Target sequence (tail assembly chaperone): MSEINMQEAEARSLEFVKIATFAALHIQAVNSALEAGDLESLKGSIEFGEKVSKAVLSQVPQEIQMEVLLDLLGSVMGA

Starting binder sequence (77-residue minibinder): VTLREFIEALRELLERFGDEEAFARTARRYRERFAGDPFAAGVVELLVEEHRDGMRGSPEAREVFRRRVLRFLDRYR

Structure prediction before any mutation:
């Protein structure tokens, strides 16, 4: 009984960690645009972040969220 | 909002996970501080939702969630 609750808690923690990682990378992308003085990139990053935040809170299907996050993660992380 | 501030906020919230009053005070502070960054603010709101759901569940499940997230956040030190 508590073992199923523990497995659920682990799964939820993994989901949260993936979202927090994406947020961290997005925050760095916004800061980089600010440092470069690139107002178009800054606007784009902020608008995208608002959409992703709303999608996360609305519980958009995970497969779709993961594809979007992986595409963005690849473009931001570099190495 | 900086990466350091973001990670620190999540760590503080997780340290208070399960303490309804302390968590709420900390969440309110970071909600205000992150108001200019909708992504950081959104993640704080997600953690608020997880805390609310966790308080309805078992204390052991809350501790599993808390411990796993804190362990991950240590990688950002």
């Amino acid at each position: 009984m508590s073992e199923i609750n523990m497995q659920e808690a682990e799964a939820r923690s993994l989901e949260f960690v993936k979202i927090a990682t994406f947020a961290a990378l997005h925050i760095q992308a916004v800061n980089s645009a600010l440092e470069a003085g690139d107002l178009e990139s800054l606007k784009g990053s902020i608008e995208f972040g608002e959409k992703v935040s709303k999608a996360v809170l609305s519980q958009v299907p995970q497969e779709i969220q993961m594809e979007v996050l992986l595409d963005l993660l690849g473009s931001v992380m570099g190495a | 909002v900086t990466l350091r501030e973001f990670i620190e906020a999540l760590r503080e919230l997780l340290e208070r996970f399960g303490d309804e009053e302390a968590f709420a005070r900390t969440a309110r502070r970071y909600r205000e501080r992150f108001a200019g960054d909708p992504f950081a603010a959104g993640v704080v709101e997600l953690l608020v939702e997880e805390h609310r759901d966790g308080m309805r569940g078992s204390p052991e499940a809350r501790e599993v969630f808390r411990r796993r997230v804190l362990r991950f956040l240590d990688r950002y030190r």

The site follows a long target helix, from Met6 to Asn31, and spills onto a neighboring helix around Val52 and Val56. At its center is target Phe16, surrounded by binder Leu10, Val43, Leu46, Leu47, Phe65 and Val69. To one side, target Arg12 forms salt bridges with binder Glu50 and Asp53. To the other, binder phenylalanines cover a largely nonpolar surface that includes target Val17, Ala23 and Ile27.

All structures here are predicted, and designs are ranked by a computational score, not by experiment. Each trial edits the best design so far and is compared with it. In close-ups, the old side chain is gray, the new one orange and the target's residues blue.

## Trial 1: Phe6, Leu47 and Tyr76

Binder Phe6, which lay against target Ala23, Ala24 and Ile27, became aspartate. Binder Leu47, on target Phe16, became valine, and binder Tyr76, with no steady contact, became methionine. The variant could not be placed confidently and ranked worse. Burying a carboxylate against nonpolar residues is a likely cost, though the edits were not separated.

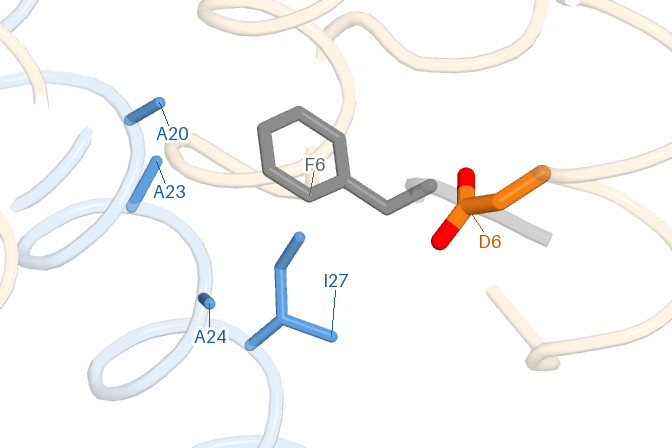
Aspartate at binder position 6, laid onto the earlier pose beside target Ala20, Ala23, Ala24 and Ile27. These views use one predicted model apiece and draw its polar contacts as dashes; some don't hold up in repeat predictions, and the text doesn't count them.

## Trial 2: Pro38, Leu46 and Glu50

In binder helix 3, Pro38 became leucine, Leu46 phenylalanine and Glu50 glutamine. The proline's backbone had hydrogen-bonded to target Ser53, the leucine had packed on target Phe16, Ile19 and Val56, and the glutamate had paired with target Arg12. No reliable pose emerged, and the design ranked worse. Crowding by the ring and loss of the salt bridge could both contribute.

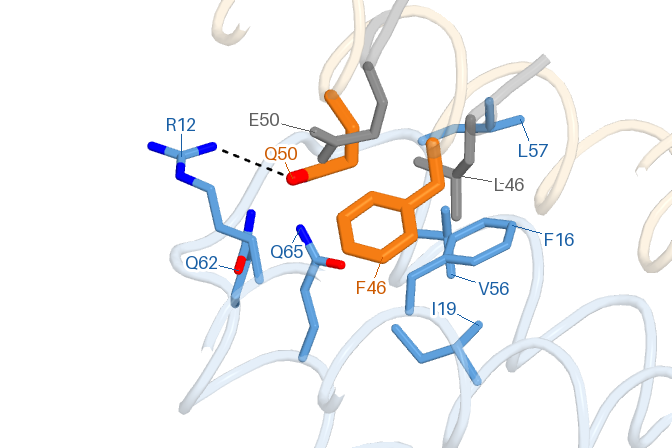
Phenylalanine at binder position 46 and glutamine at 50, with target residues including Arg12 and Phe16.

## Trial 3: Phe65 to tryptophan

Binder Phe65, in helix 4, rested on target Arg12, Ser13 and Phe16. With tryptophan there, the contacts were uncertain and the design ranked worse. The double ring may be too large to fit so close to the target helix.

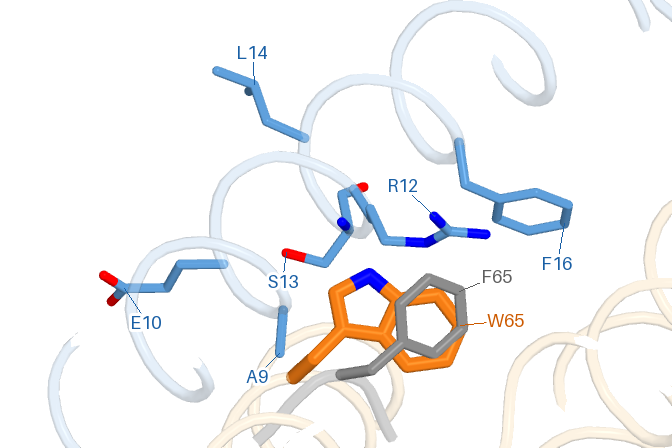
Tryptophan at binder position 65, laid onto the earlier pose among nearby target residues.

## Trial 4: Phe65 to leucine

The same binder phenylalanine, over target Arg12, Ser13 and Phe16, was changed to leucine. Again the pose was uncertain and the rank fell. Leucine is nonpolar but lacks a broad, flat face. With larger and smaller replacements both ranking lower, this spot appears to suit phenylalanine's shape.

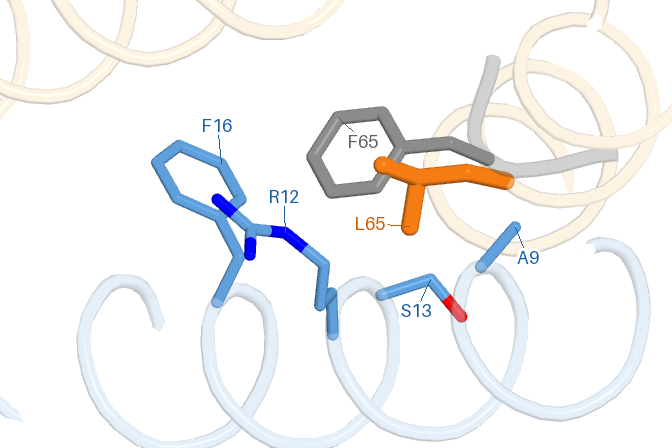
Leucine at binder position 65, laid onto the earlier pose beside target Ala9, Arg12, Ser13 and Phe16.

## Trial 5: Phe39 and Val69

Binder Phe39, which touched target Phe22, Ala23, His26, Gly49 and Val52, became leucine. Binder Val69, on target Ser13 and Phe16, became phenylalanine. The prediction gave no dependable contacts, and the design ranked worse. Added bulk near target Phe16 may be responsible, but this pair alone cannot show that.

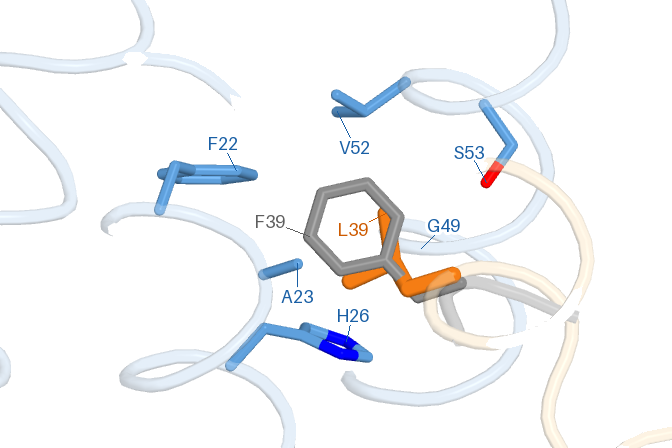
Leucine at binder position 39, laid onto the earlier pose with target residues including His26 and Val52.

## Trial 6: Val69 to phenylalanine

Binder Val69, which met target Ser13 and Phe16 from helix 4, was changed to phenylalanine alone. This variant also lacked a confident pose and ranked worse. The ring probably overfills a space sized for valine, which would be enough to explain the previous result.

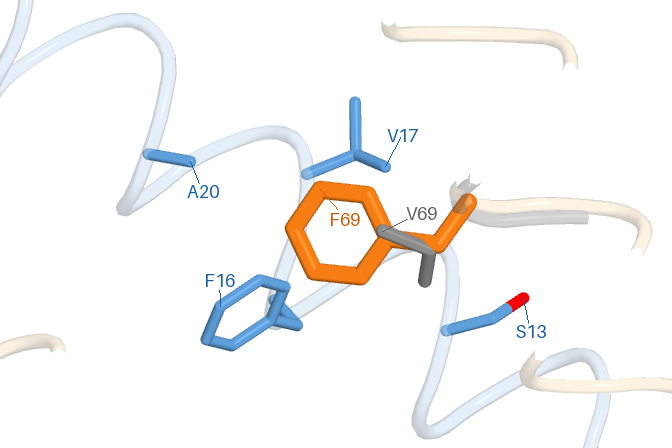
Phenylalanine at binder position 69, laid onto the earlier pose beside target Ser13, Phe16, Val17 and Ala20.

## Trial 7: Glu49 to arginine

Binder Glu49, in helix 3, had no steady target partner. Arginine in its place packed on target Leu57 and hydrogen-bonded to that residue's backbone. Elsewhere, binder Phe39 picked up target Phe48 and binder Phe72 reached target Ala20, while binder Phe6 left target Ala24 and binder Val69 left target Ser13.

The design ranked far better and became the running best. Arginine is long and can donate a hydrogen bond to a backbone carbonyl, which glutamate cannot, so it probably anchors this edge. Its charge may also suit a target that is acidic overall.

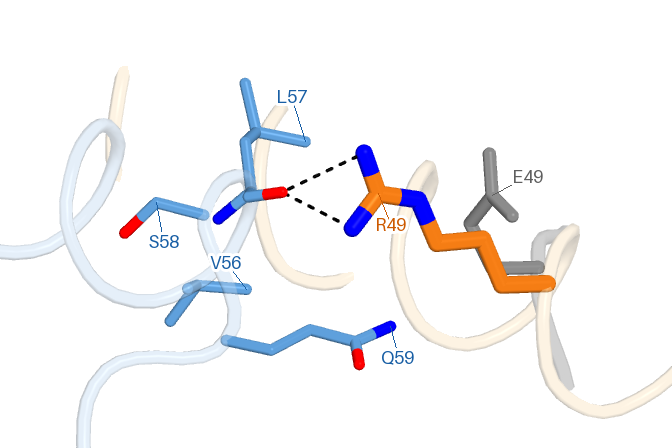
Glutamate and arginine at binder position 49, with target Val56, Leu57, Ser58 and Gln59.

## Trial 8: Val69 with Arg49 in place

Binder Val69, now touching just target Phe16, was again changed to phenylalanine. The pose became uncertain and the design ranked far worse. Binder Arg49 apparently cannot offset crowding at the center.

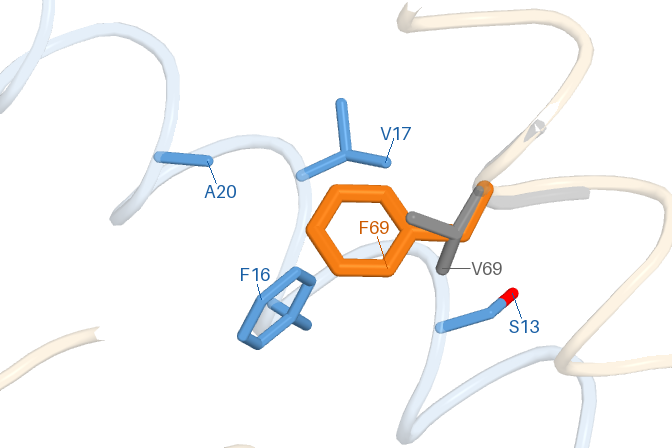
Phenylalanine at binder position 69, laid onto the earlier pose with target Ser13, Phe16, Val17 and Ala20.

## Trial 9: Phe39 to methionine

Binder Phe39, in helix 3, lay between target Phe22, Ala23 and His26 on one side and target Phe48, Gly49 and Val52 on the other. Methionine kept all of these but Phe22. Binder Arg49 added a hydrogen bond to the backbone of target Val56, and binder Val69 regained target Ser13. The rank was about the same, so the edit was not kept. A flexible nonpolar chain seems to fill this groove adequately.

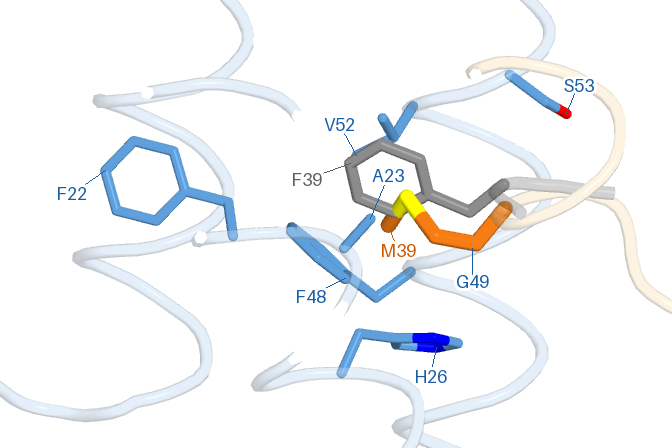
Phenylalanine and methionine at binder position 39, with the surrounding target residues.

## Trial 10: Phe6 and Phe39

Binder Phe6, on target Ala23 and Ile27, became valine, and binder Phe39, in the groove by target His26 and Val52, became isoleucine. No trustworthy pose resulted, and the design ranked far worse. Both rings had covered target Ala23, so shrinking them together may leave that patch poorly packed.

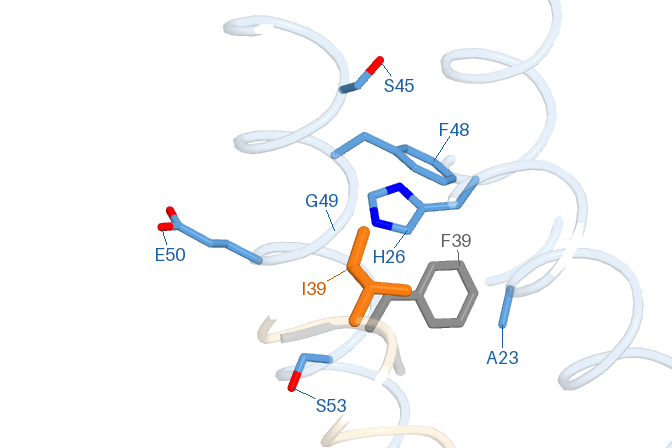
Isoleucine at binder position 39, laid onto the earlier pose with target residues including Ala23 and His26.

## Trial 11: Glu60 to aspartate

Binder Glu60, in helix 4, packed on target Met6, and aspartate did likewise. Binder Val69 regained target Ser13, while binder Phe72 lost target Ala20. The design ranked about the same and was set aside. The acid had no salt bridge to lose, which may be why shortening it mattered little.

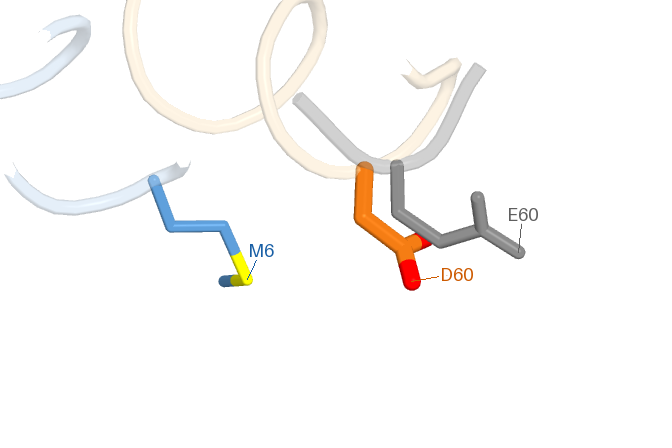
Glutamate and aspartate at binder position 60, with target Met6.

## Trial 12: Phe39 to isoleucine

Binder Phe39 alone became isoleucine. Of the ring's target partners, it kept Ala23, His26, Gly49 and Val52 and dropped Phe22 and Phe48, while adding target Ser53. Binder Phe6 recovered target Ala24, and binder Leu10 left target Phe16. The rank was about level, leaving the best unchanged. The groove seems not to need a ring, which points to valine at binder position 6, alone or in combination, as the trouble in trial 10.

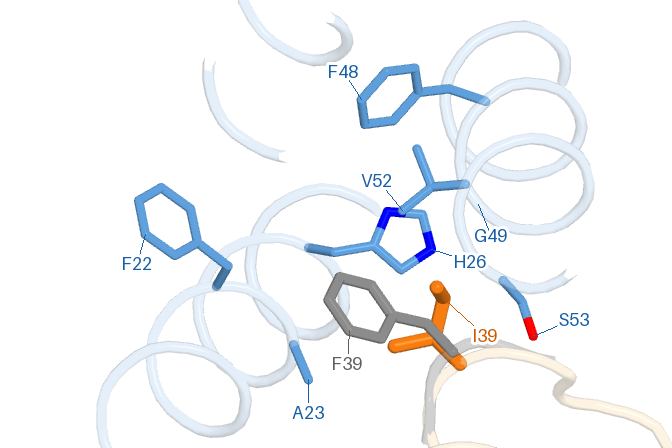
Phenylalanine and isoleucine at binder position 39, with the surrounding target residues.

## Trial 13: Val43, Phe65 and Phe72

Binder Val43 became tyrosine, Phe65 methionine and Phe72 isoleucine. The first two had flanked target Phe16, and the third had covered target Val17, Ala20 and Thr21. The variant had no confident placement and ranked far worse. Tyrosine may crowd the center while the other edits remove flat packing surfaces, but their shares are unknown.

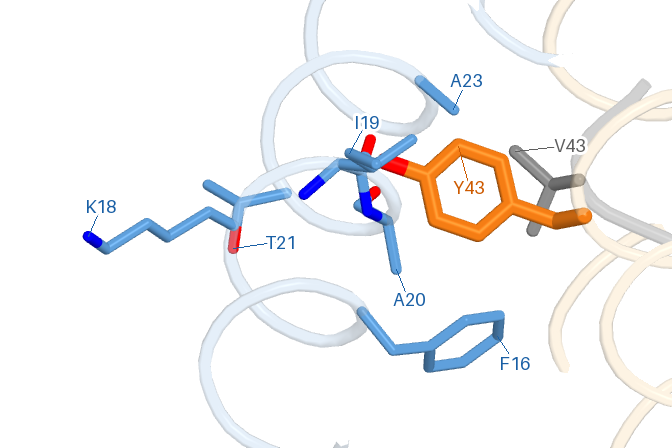
Tyrosine at binder position 43, laid onto the earlier pose with target residues including Phe16 and Ile19.

## Trial 14: Val1, Glu32 and Gly54

Binder Val1 became methionine, Glu32 arginine and Gly54 leucine. Only the valine had steady contacts, packing on target Ile27 and hydrogen-bonding through its backbone to target Asn31. Methionine preserved these, the arginine found no steady partner, and the leucine reached target Ile4. Binder Leu10 lost target Phe16, and binder Phe39 lost target Phe48.

The design ranked better and was carried forward. The leucine plausibly helps by adding nonpolar contact and by favoring a helix more than glycine does, though no variant isolates it.

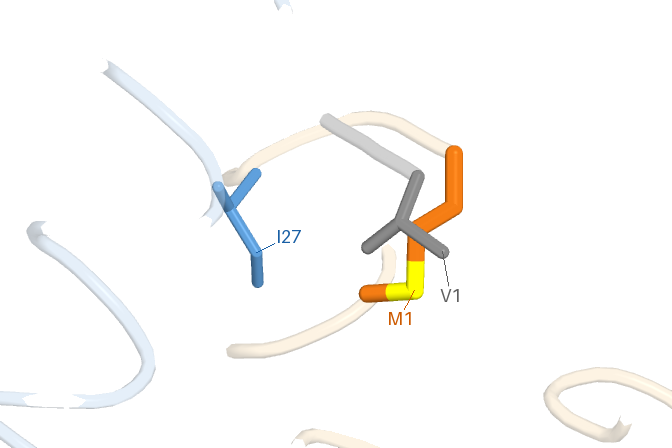
Valine and methionine at binder position 1, with target Ile27.

## Trial 15: Met1 to tyrosine

Binder Met1, in the terminal loop against target Ile27 and Asn31, became tyrosine. The ring still packed on target Ile27, but the backbone hydrogen bond to target Asn31 disappeared. The design ranked far worse. Accommodating a rigid ring may pull the terminus out of hydrogen-bonding position.

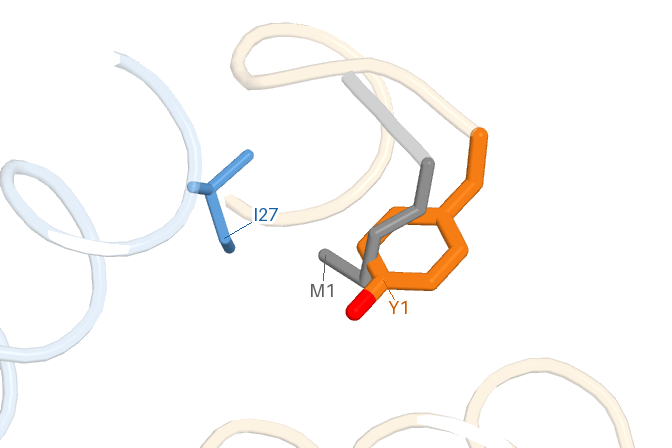
Methionine and tyrosine at binder position 1 beside target Ile27, with the old binder laid onto the new pose.

## Trial 16: Arg68 to alanine

Binder Arg68, in helix 4, formed a salt bridge with target Glu10 and lay along target Ser13 and Leu14. Alanine in its place only grazed target Ser13. The design ranked about the same and was not adopted. The lost contacts do not explain this; perhaps a salt bridge competing with water contributes little.

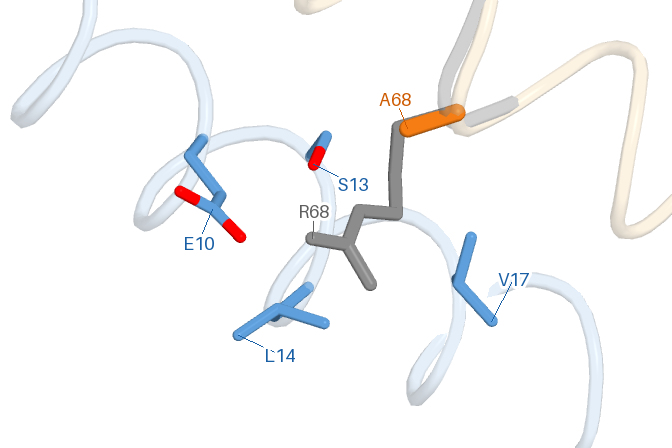
Arginine and alanine at binder position 68, with target Glu10, Ser13, Leu14 and Val17.

## Trial 17: Phe39 and Glu60

Binder Phe39, then on target Phe22, Ala23, His26 and Val52, became leucine, and binder Glu60, on target Met6, became tryptophan. The leucine traded target Phe22 for Ser53, and the tryptophan stayed on target Met6. Farther away, binder Arg31 packed on target Val68, binder Arg32 formed a salt bridge with target Asp71, and binder Glu45 met target Val60.

The design ranked better and took the lead. Tryptophan offers methionine a broad nonpolar face, and the distant contacts suggest that the two proteins settled together differently. Neither edit can be credited alone.

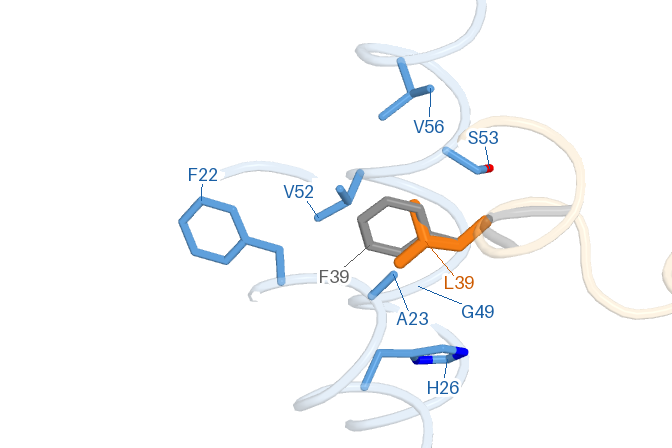
Phenylalanine and leucine at binder position 39 among nearby target residues, with the old binder laid onto the new pose.

## Trial 18: Phe6, Gly42 and Leu46

Binder Phe6, on target Ala23 and Ile27, became alanine. Binder Gly42, which brushed target Val56, Leu57 and Val60, became proline. Binder Leu46, among target Phe16, Ile19, Val56, Gln59 and Val60, became tyrosine. No reliable pose was found, and the design ranked far worse. Any of these could contribute: alanine removes packing, proline can kink helix 3, and tyrosine may overfill the leucine's pocket.

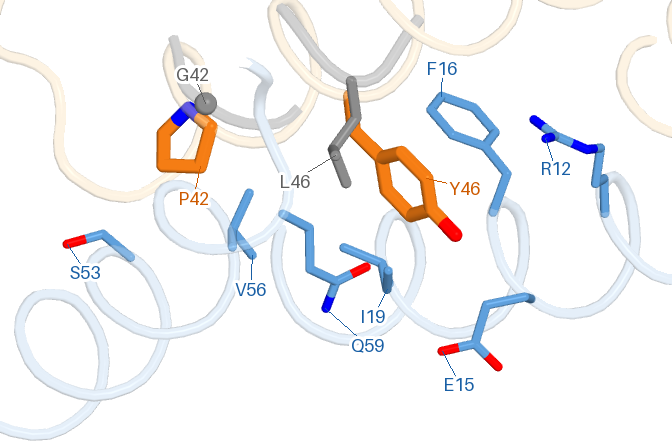
Tyrosine at binder position 46 and proline at 42, laid onto the earlier pose among nearby target residues.

## What the predictions favor

The overall best design came from trial 17 and ranked far better than the start, with a confidently predicted interface.

Final binder sequence: MTLREFIEALRELLERFGDEEAFARTARRYRRRFAGDPLAAGVVELLVREHRDLMRGSPWAREVFRRRVLRFLDRYR

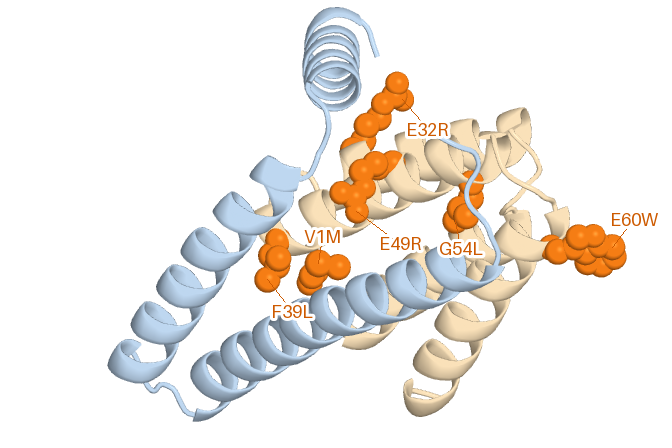
The whole final complex, with the target pale blue, the binder pale orange and side chains that differ from the start as orange spheres.

The predictions favor a closely fitted nonpolar center, with binder Val43, Leu46, Leu47, Phe65 and Val69 around target Phe16. Single edits support phenylalanine at 65 and the compact valine at 69. Binder Phe6 and Phe72 extend the packing along the target helix, though the evidence for them comes from combined edits. Binder position 39 is more forgiving, accepting methionine, isoleucine or, alongside Trp60, leucine.

Around that center, the clearest preference is for arginine at binder position 49. In the final model it hydrogen-bonds to the backbone of target Gln59 and packs on target Pro61, despite lying near the like charge of target Arg12. Binder Glu50 and Asp53 pair with that target arginine, and binder position 1 appears to need a residue, such as valine or methionine, that preserves the backbone hydrogen bond to target Asn31.

At the edges, binder Leu54 and Trp60 cover target Ile4 and Met6, and binder Arg31 and Arg32 pair with target Asp71, though their separate contributions are untested. The salt bridge from binder Arg68 appears dispensable. The changes to avoid are larger rings near target Phe16, small or charged replacements for binder Phe6, tyrosine at the binder's first position and, probably, proline within helix 3.